Client: The target is the archaeal ribonuclease VapC: MTDDPGTTPVFVDTSAWYAIFDEDDARHARATAVREAILAGDLMYRPIYTTSHVLGELATLLLRNSHDAASKALQQIRSSPNVTVIHADRVAFDAAVTEFDRYDDQEISLVDHLTSVLADERNIDRIFAFDGDFRTLGFTVVPKDTGEP

The starting design is a 74-residue minibinder: SDEYRRRVLLYLSDADDPGLRPRRRQRRRRLLRALARQEGDEELLEHVDAMDRAESDEEERRAVRAAQRAFEGR

Predicted structure:
Amino acid sequence: MTDDPGTTPVFVDTSAWYAIFDEDDARHARATAVREAILAGDLMYRPIYTTSHVLGELATLLLRNSHDAASKALQQIRSSPNVTVIHADRVAFDAAVTEFDRYDDQEISLVDHLTSVLADERNIDRIFAFDGDFRTLGFTVVPKDTGEP
Amino acid sequence: SDEYRRRVLLYLSDADDPGLRPRRRQRRRRLLRALARQEGDEELLEHVDAMDRAESDEEERRAVRAAQRAFEGR
Repeated sequence: MTDDPGTTPVFVDTSAWYAIFDEDDARHARATAVREAILAGDLMYRPIYTTSHVLGELATLLLRNSHDAASKALQQIRSSPNVTVIHADRVAFDAAVTEFDRYDDQEISLVDHLTSVLADERNIDRIFAFDGDFRTLGFTVVPKDTGEP
Repeated sequence: SDEYRRRVLLYLSDADDPGLRPRRRQRRRRLLRALARQEGDEELLEHVDAMDRAESDEEERRAVRAAQRAFEGR
């Protein structure tokens, strides 16, 4: 995978994927506007990262809608040429558990901690998400912090 | 390995990014320690200990740069 000049990497969280794939989600319009702006080249986010743990959470949530909804979302994400699904190694996963245990007074999921670890490893600042956890973890949240599109 | 080297050099880049938010800096240092332990890299672990013992930002930056030079000289 080759980085293009003028692009910025972005990590996509479960809440953003869910909002894209569940048309009834209150954040659906906002999420699809971000996705469409990326596809049109108006937002220069590349590469797009997510994790196998995020996909596991997403599929579990979408299963409440239907098995077909979950399967289609996974197929679309996994087949997209611009999306890299990261499979964390033991060091990254154990580090995420350590972060989870250290901050036992916060309601930040293990999957969010794992995203933060993997984003640090890749010097990624921007997370596409709809909750406040990633701001607490020290990241710029797309779209809330960026106002995009 | 090439992956180990890449990850270590990335985590040591803090000396060139004074705007990195404190929670991210702390997390990166813990990750660096975890990597060094997995590899049995005792020299790097001593450098991480020096970073943790730093009593000022300047002392910390010196420890980071010392680690960078030692590692790049490998």

Where do they meet?

Consultant: On an acidic surface with hydrophobic patches. On the binder's second helix, Arg24 forms salt bridges with target Asp120 and Asp125, Arg27 pairs with Asp120, and Leu31 rests against target Ala95 and Val117. On its first helix, Arg7 pairs with target Asp89 and Glu121. All structures and binding changes here are computed predictions, unconfirmed by measurement. Each design is compared with its parent, the best design so far.

Client: What does R6T+R24Y do?

Consultant: It scores below the parent and has no reliable pose. Binder Arg6 only grazes the target, while Arg24 holds salt bridges that tyrosine cannot make. That makes position 24 the likelier cause, though the mutations are not separated.

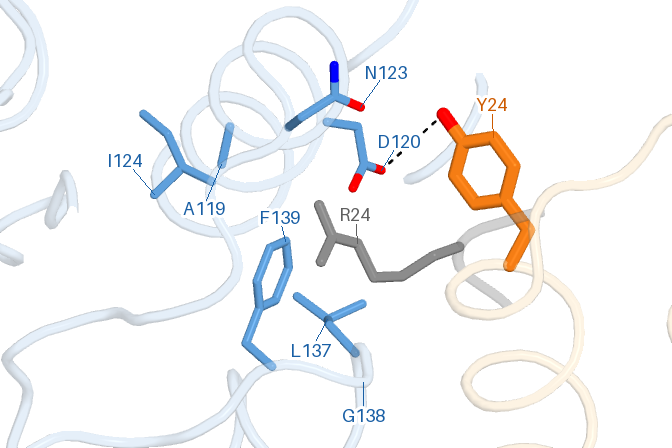
R24Y, with the old side chain gray, the new one orange, and target residues including Asp120, Ile124 and Phe139 blue. Throughout, dashed lines are the polar contacts of just the one model drawn; the text follows the consensus of the predictions, so the two can differ.

Client: And R24H alone?

Consultant: It also scores below the parent, with no trustworthy placement. Besides its salt bridges, binder Arg24 hydrogen-bonds to the backbone of target Ile124 and lies against Gly138 and Phe139. Histidine is probably too short and too weakly charged to substitute.

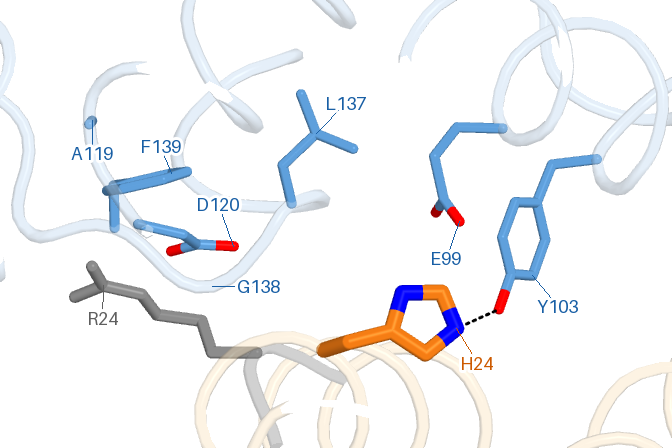
R24H near target Asp120, Gly138 and Phe139.

Client: How about R27H+L31F?

Consultant: The pair scores below the parent. Binder Arg27 pairs with target Asp120 and hydrogen-bonds to Ser116 and the Leu137 backbone. Histidine may break that network, or phenylalanine may crowd binder Leu31's site, but the pose is too uncertain to tell.

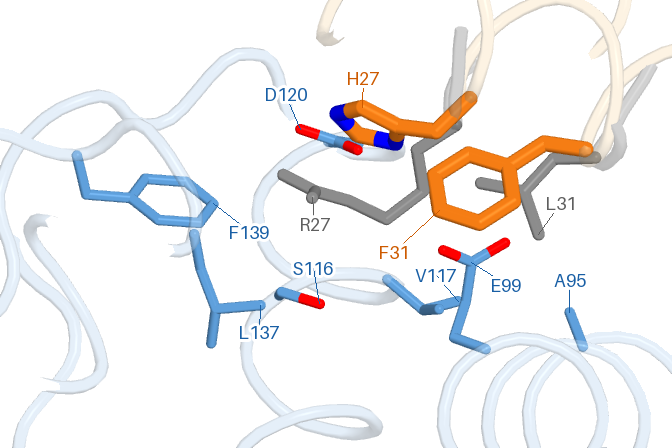
R27H+L31F laid onto the parent's pose, near target Ala95, Ser116, Val117 and Asp120.

Client: What happens with Q38L?

Consultant: It scores level with the parent and is not kept. Gln38, on the binder's second helix, rests on target Val91, which leucine only brushes. Other contacts shift with no clear net effect.

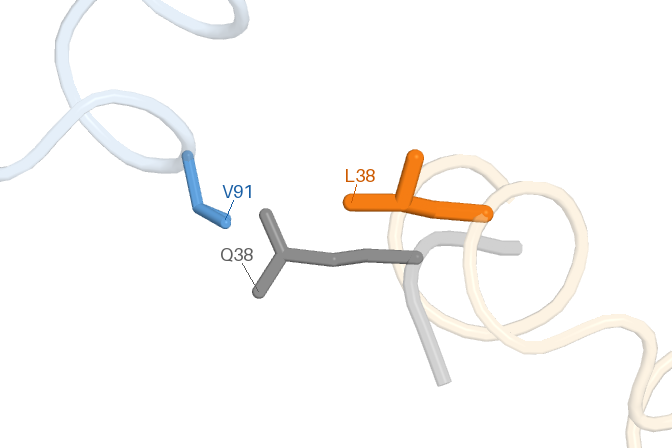
Q38L beside target Val91.

Client: And R27K+L31F?

Consultant: This design scores below the parent, without a dependable pose. Lysine keeps binder Arg27's charge but lacks its branched hydrogen-bonding group. Since L31F accompanies both replacements of Arg27, neither position can be blamed alone.

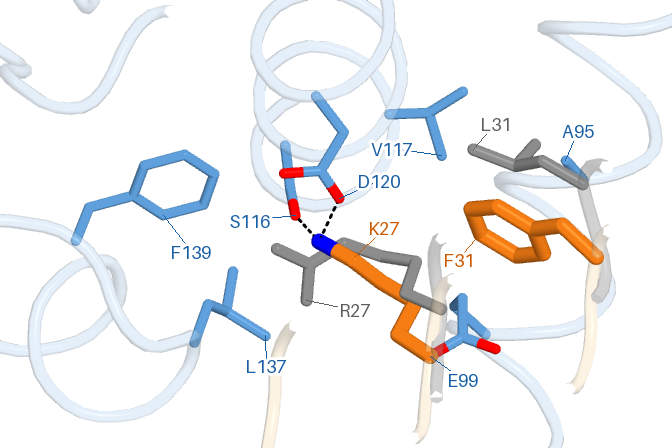
R27K+L31F near target Ala95, Glu99, Val117 and Asp120.

Client: What about D14N?

Consultant: It scores above the parent and takes its place. Asp14, on the binder's first helix, has no stable contact, whereas asparagine lies against target Asn123. Binder Leu31 also reaches target Glu121, and nearby hydrogen bonds rearrange. Removing a negative charge beside an acidic surface plausibly helps.

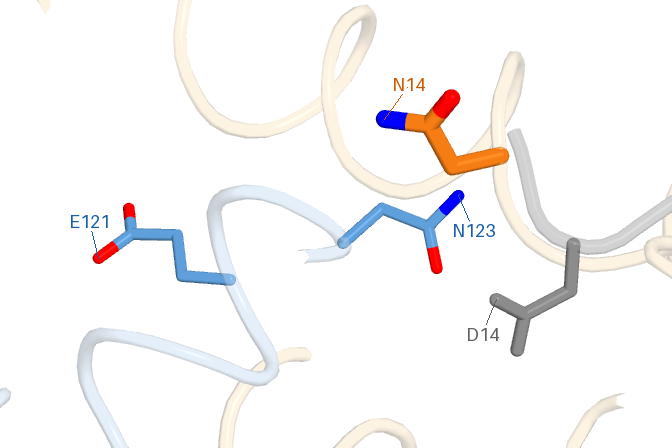
D14N near target Glu121 and Asn123, with the old binder laid onto the new pose.

Client: How does L10Y+R21Y fare?

Consultant: It scores far below the parent and cannot be placed reliably. Binder Leu10 skims target Glu121 and Arg122, while Arg21, in a binder loop, touches target Gly138. Added bulk or lost charge could matter, but these light contacts do not explain so large a drop.

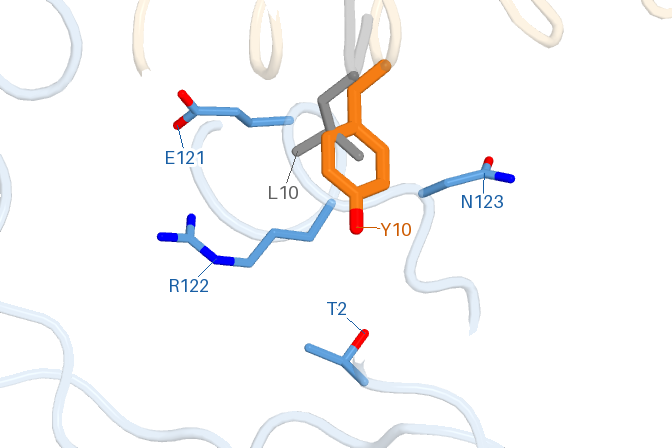
L10Y near target Glu121, Arg122 and Asn123.

Client: And R24P?

Consultant: That scores far below the parent, again with no credible pose. Proline cannot replace the salt bridges to target Asp120 and Asp125, and lacking a backbone amide hydrogen, it may also distort the binder's second helix.

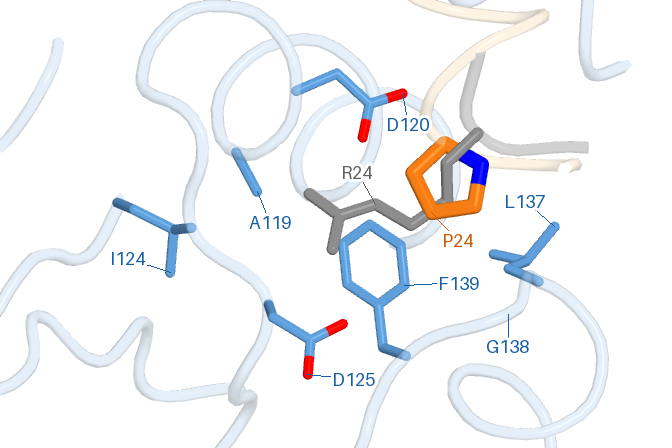
R24P near target Asp120, Ile124 and Asp125.

Client: What does A34S do?

Consultant: It scores below the parent. Ala34, on the binder's second helix, lightly touches target Val91, while serine makes no lasting contact. Binder Arg27 also loses its packing against target Ser116, as does binder Leu31 against target Glu121. A hydroxyl may suit this hydrophobic spot poorly.

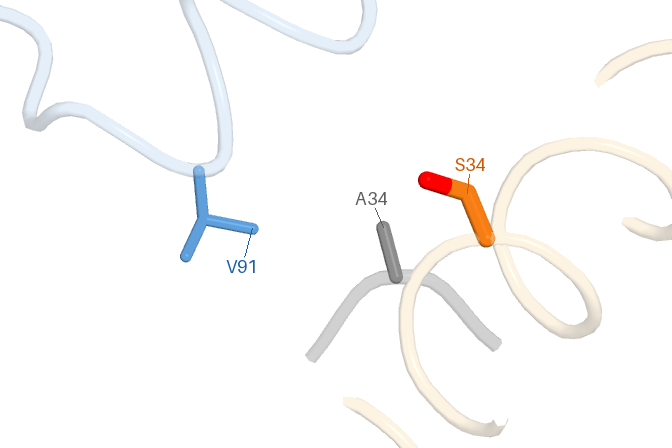
A34S beside target Val91.

Client: And R23P+R30A?

Consultant: This design scores far above the parent and replaces it. Binder Pro23 keeps Arg23's contact with target Leu137 but gives up Tyr103 and Thr136. It sits at the start of the second helix, where proline often fits well.

Binder Arg30 pairs with target Glu99 but lies near the positive Arg102. Alanine gives up that salt bridge, avoids the repulsion and nestles against target Ala95 and Glu99. Binder Tyr11 and Asn14 also gain hydrogen bonds to target Glu121 and Asn123, respectively. Either mutation, or both, could drive the gain.

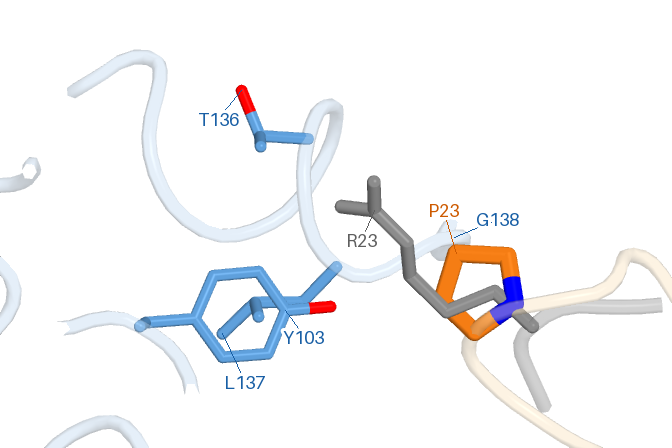
R23P near target Tyr103, Thr136 and Leu137.

Client: What about R21K?

Consultant: It scores about the same, so the parent stays. Either side chain rests on target Gly138, suggesting that this loop position accepts both long, positive residues.

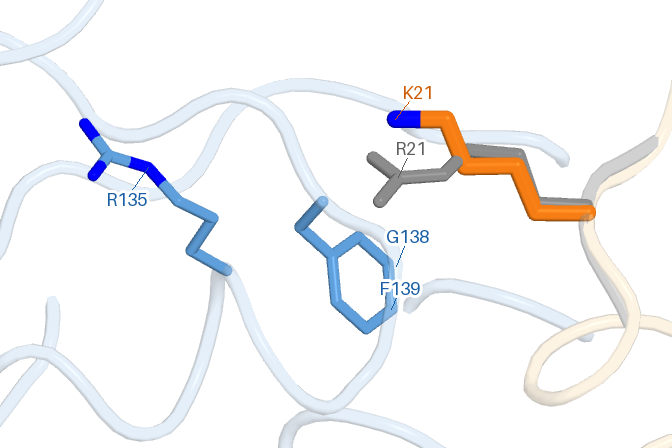
R21K near target Arg135, Gly138 and Phe139.

Client: And R7K?

Consultant: Here lysine scores below the parent. Binder Arg7 bridges target Asp89 and Glu121 and touches Val91, while Lys7 holds no persistent contact. Arginine's reach and broad charged tip seem necessary to span the two acids.

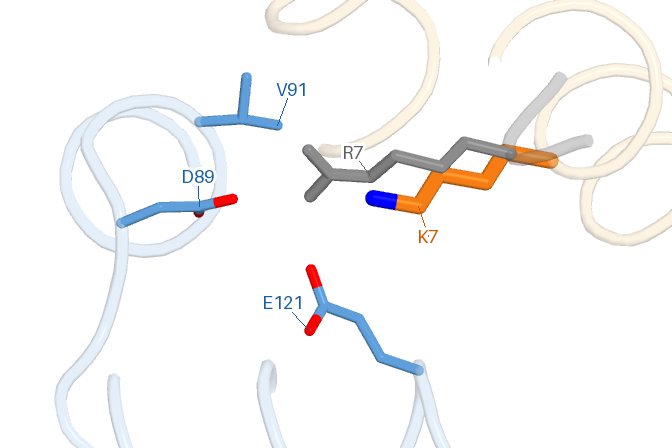
R7K near target Asp89, Val91 and Glu121.

Client: How does R24K+L35E compare?

Consultant: It scores far below the parent. Binder Lys24 keeps target Asp120 and Phe139 but loses Asp125, Gly138 and the Ile124 backbone. Binder Glu35 still touches target Val91, as leucine does, but brings negative charge near Glu121, which loses its polar links to binder Arg7 and Tyr11. Both mutations may contribute.

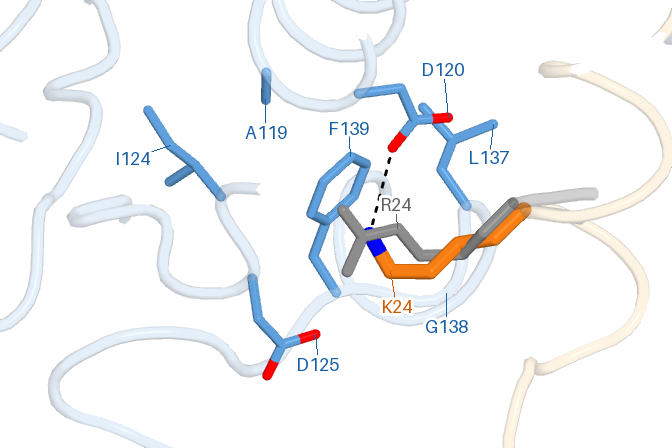
R24K near target Asp120, Asp125 and Phe139.

Client: What about Y11R+L31W?

Consultant: The pair scores on a par with the parent and is not carried forward. Binder position 11 trades a hydrogen bond to target Glu121 for a salt bridge with Asp120. Binder Trp31 loses target Val117 but reaches Val91 and hydrogen-bonds to Glu121, while binder Arg7 loses both of those partners. Gains and losses may cancel.

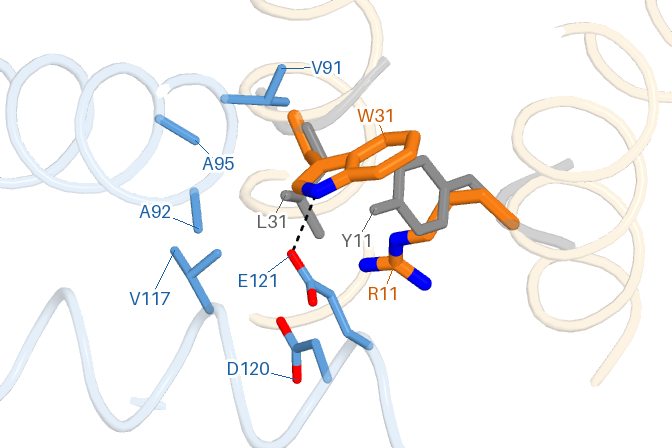
Y11R+L31W near target Val91, Ala95, Asp120 and Glu121.

Client: And R28L?

Consultant: It scores above the parent and becomes the new one. Binder Arg28, on the second helix, has a salt bridge to target Asp120 and hydrogen bonds to its backbone and to Asn123. Leucine simply leans on Asp120. However, binder Asn14 now hydrogen-bonds to the backbone of target Asp120 and Glu121 instead of Asn123, and binder Arg24 adds packing against Asp120. Perhaps Arg28 is surplus at an acid already served by Arg24 and Arg27.

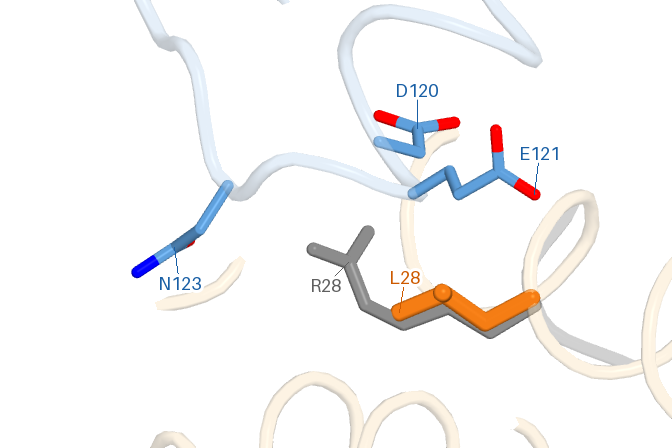
R28L near target Asp120, Glu121 and Asn123.

Client: What does L31M+L35K do?

Consultant: It scores far below the parent, which the contacts do not explain. Binder Met31 still meets target Ala95, Val117 and Glu121, and binder Lys35 still meets target Val91. Greater flexibility, or charge against a hydrophobic patch, might be responsible.

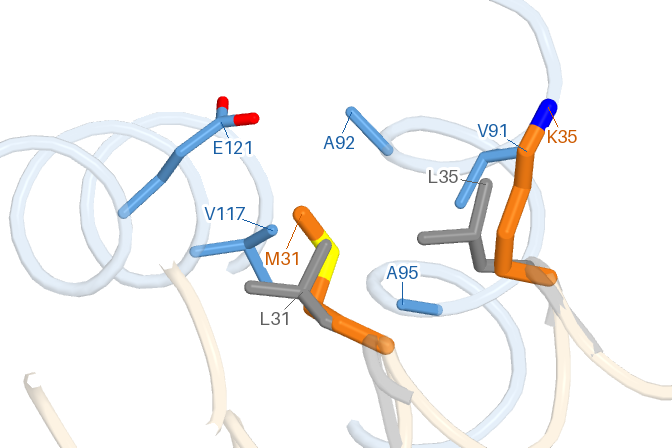
L31M+L35K near target Val91, Ala95, Val117 and Glu121.

Client: And R24I+L31K?

Consultant: This pair scores far below the parent and yields no reliable pose. Isoleucine cannot form binder Arg24's salt bridges, and lysine puts charge where binder Leu31 meets target Ala95 and Val117. Either could be costly.

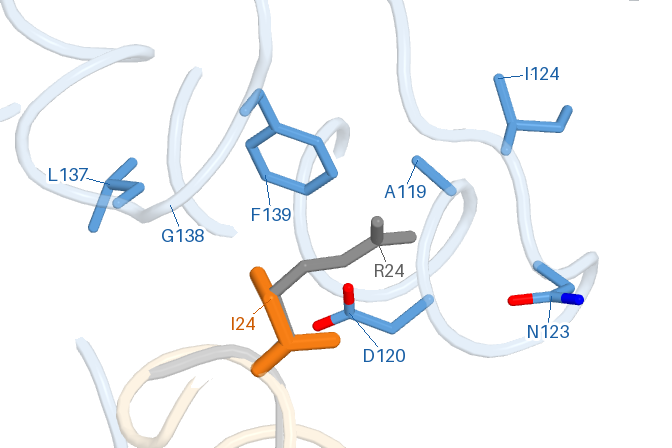
R24I laid onto the parent's pose, near target Asp120, Ile124 and Phe139.

Client: Which design comes out best overall?

Consultant: D14N+R23P+R28L+R30A, which scores far above the start and has a confidently predicted interface: SDEYRRRVLLYLSNADDPGLRPPRRQRLRALLRALARQEGDEELLEHVDAMDRAESDEEERRAVRAAQRAFEGR

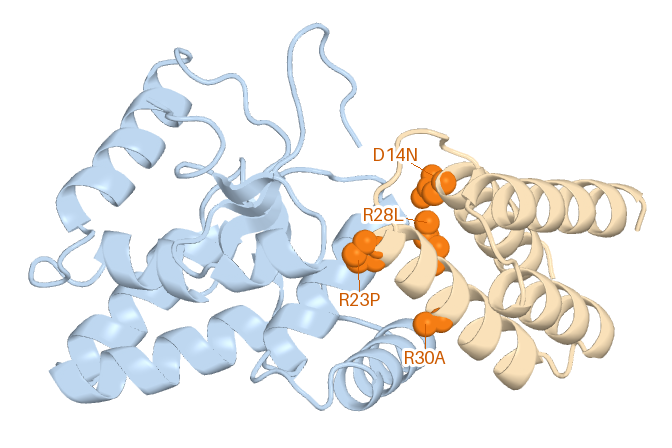
The final complex, with the target pale blue, the binder pale orange and the side chains that differ from the start as orange spheres.

Client: So what does this target want from a binder?

Consultant: The predictions favor arginine where it reaches several partners: binder Arg24 at target Asp120 and Asp125, and binder Arg7 at target Asp89 and Glu121. Binder Arg27 looks similarly important, though it is never changed alone. They also favor nonpolar side chains at binder positions 31, 34 and 35, facing target Val91, Ala95 and Val117, and a neutral hydrogen-bonding asparagine at binder position 14.

More positive charge is not always better, even on this acidic surface. The preferred binder has leucine at 28, and proline at 23 together with alanine at 30. Avoid replacing its Arg24, shortening Arg7 to lysine or putting serine at 34. Be wary too of charge at 31 or 35 and tyrosines at 10 and 21, although that evidence comes only from paired mutations.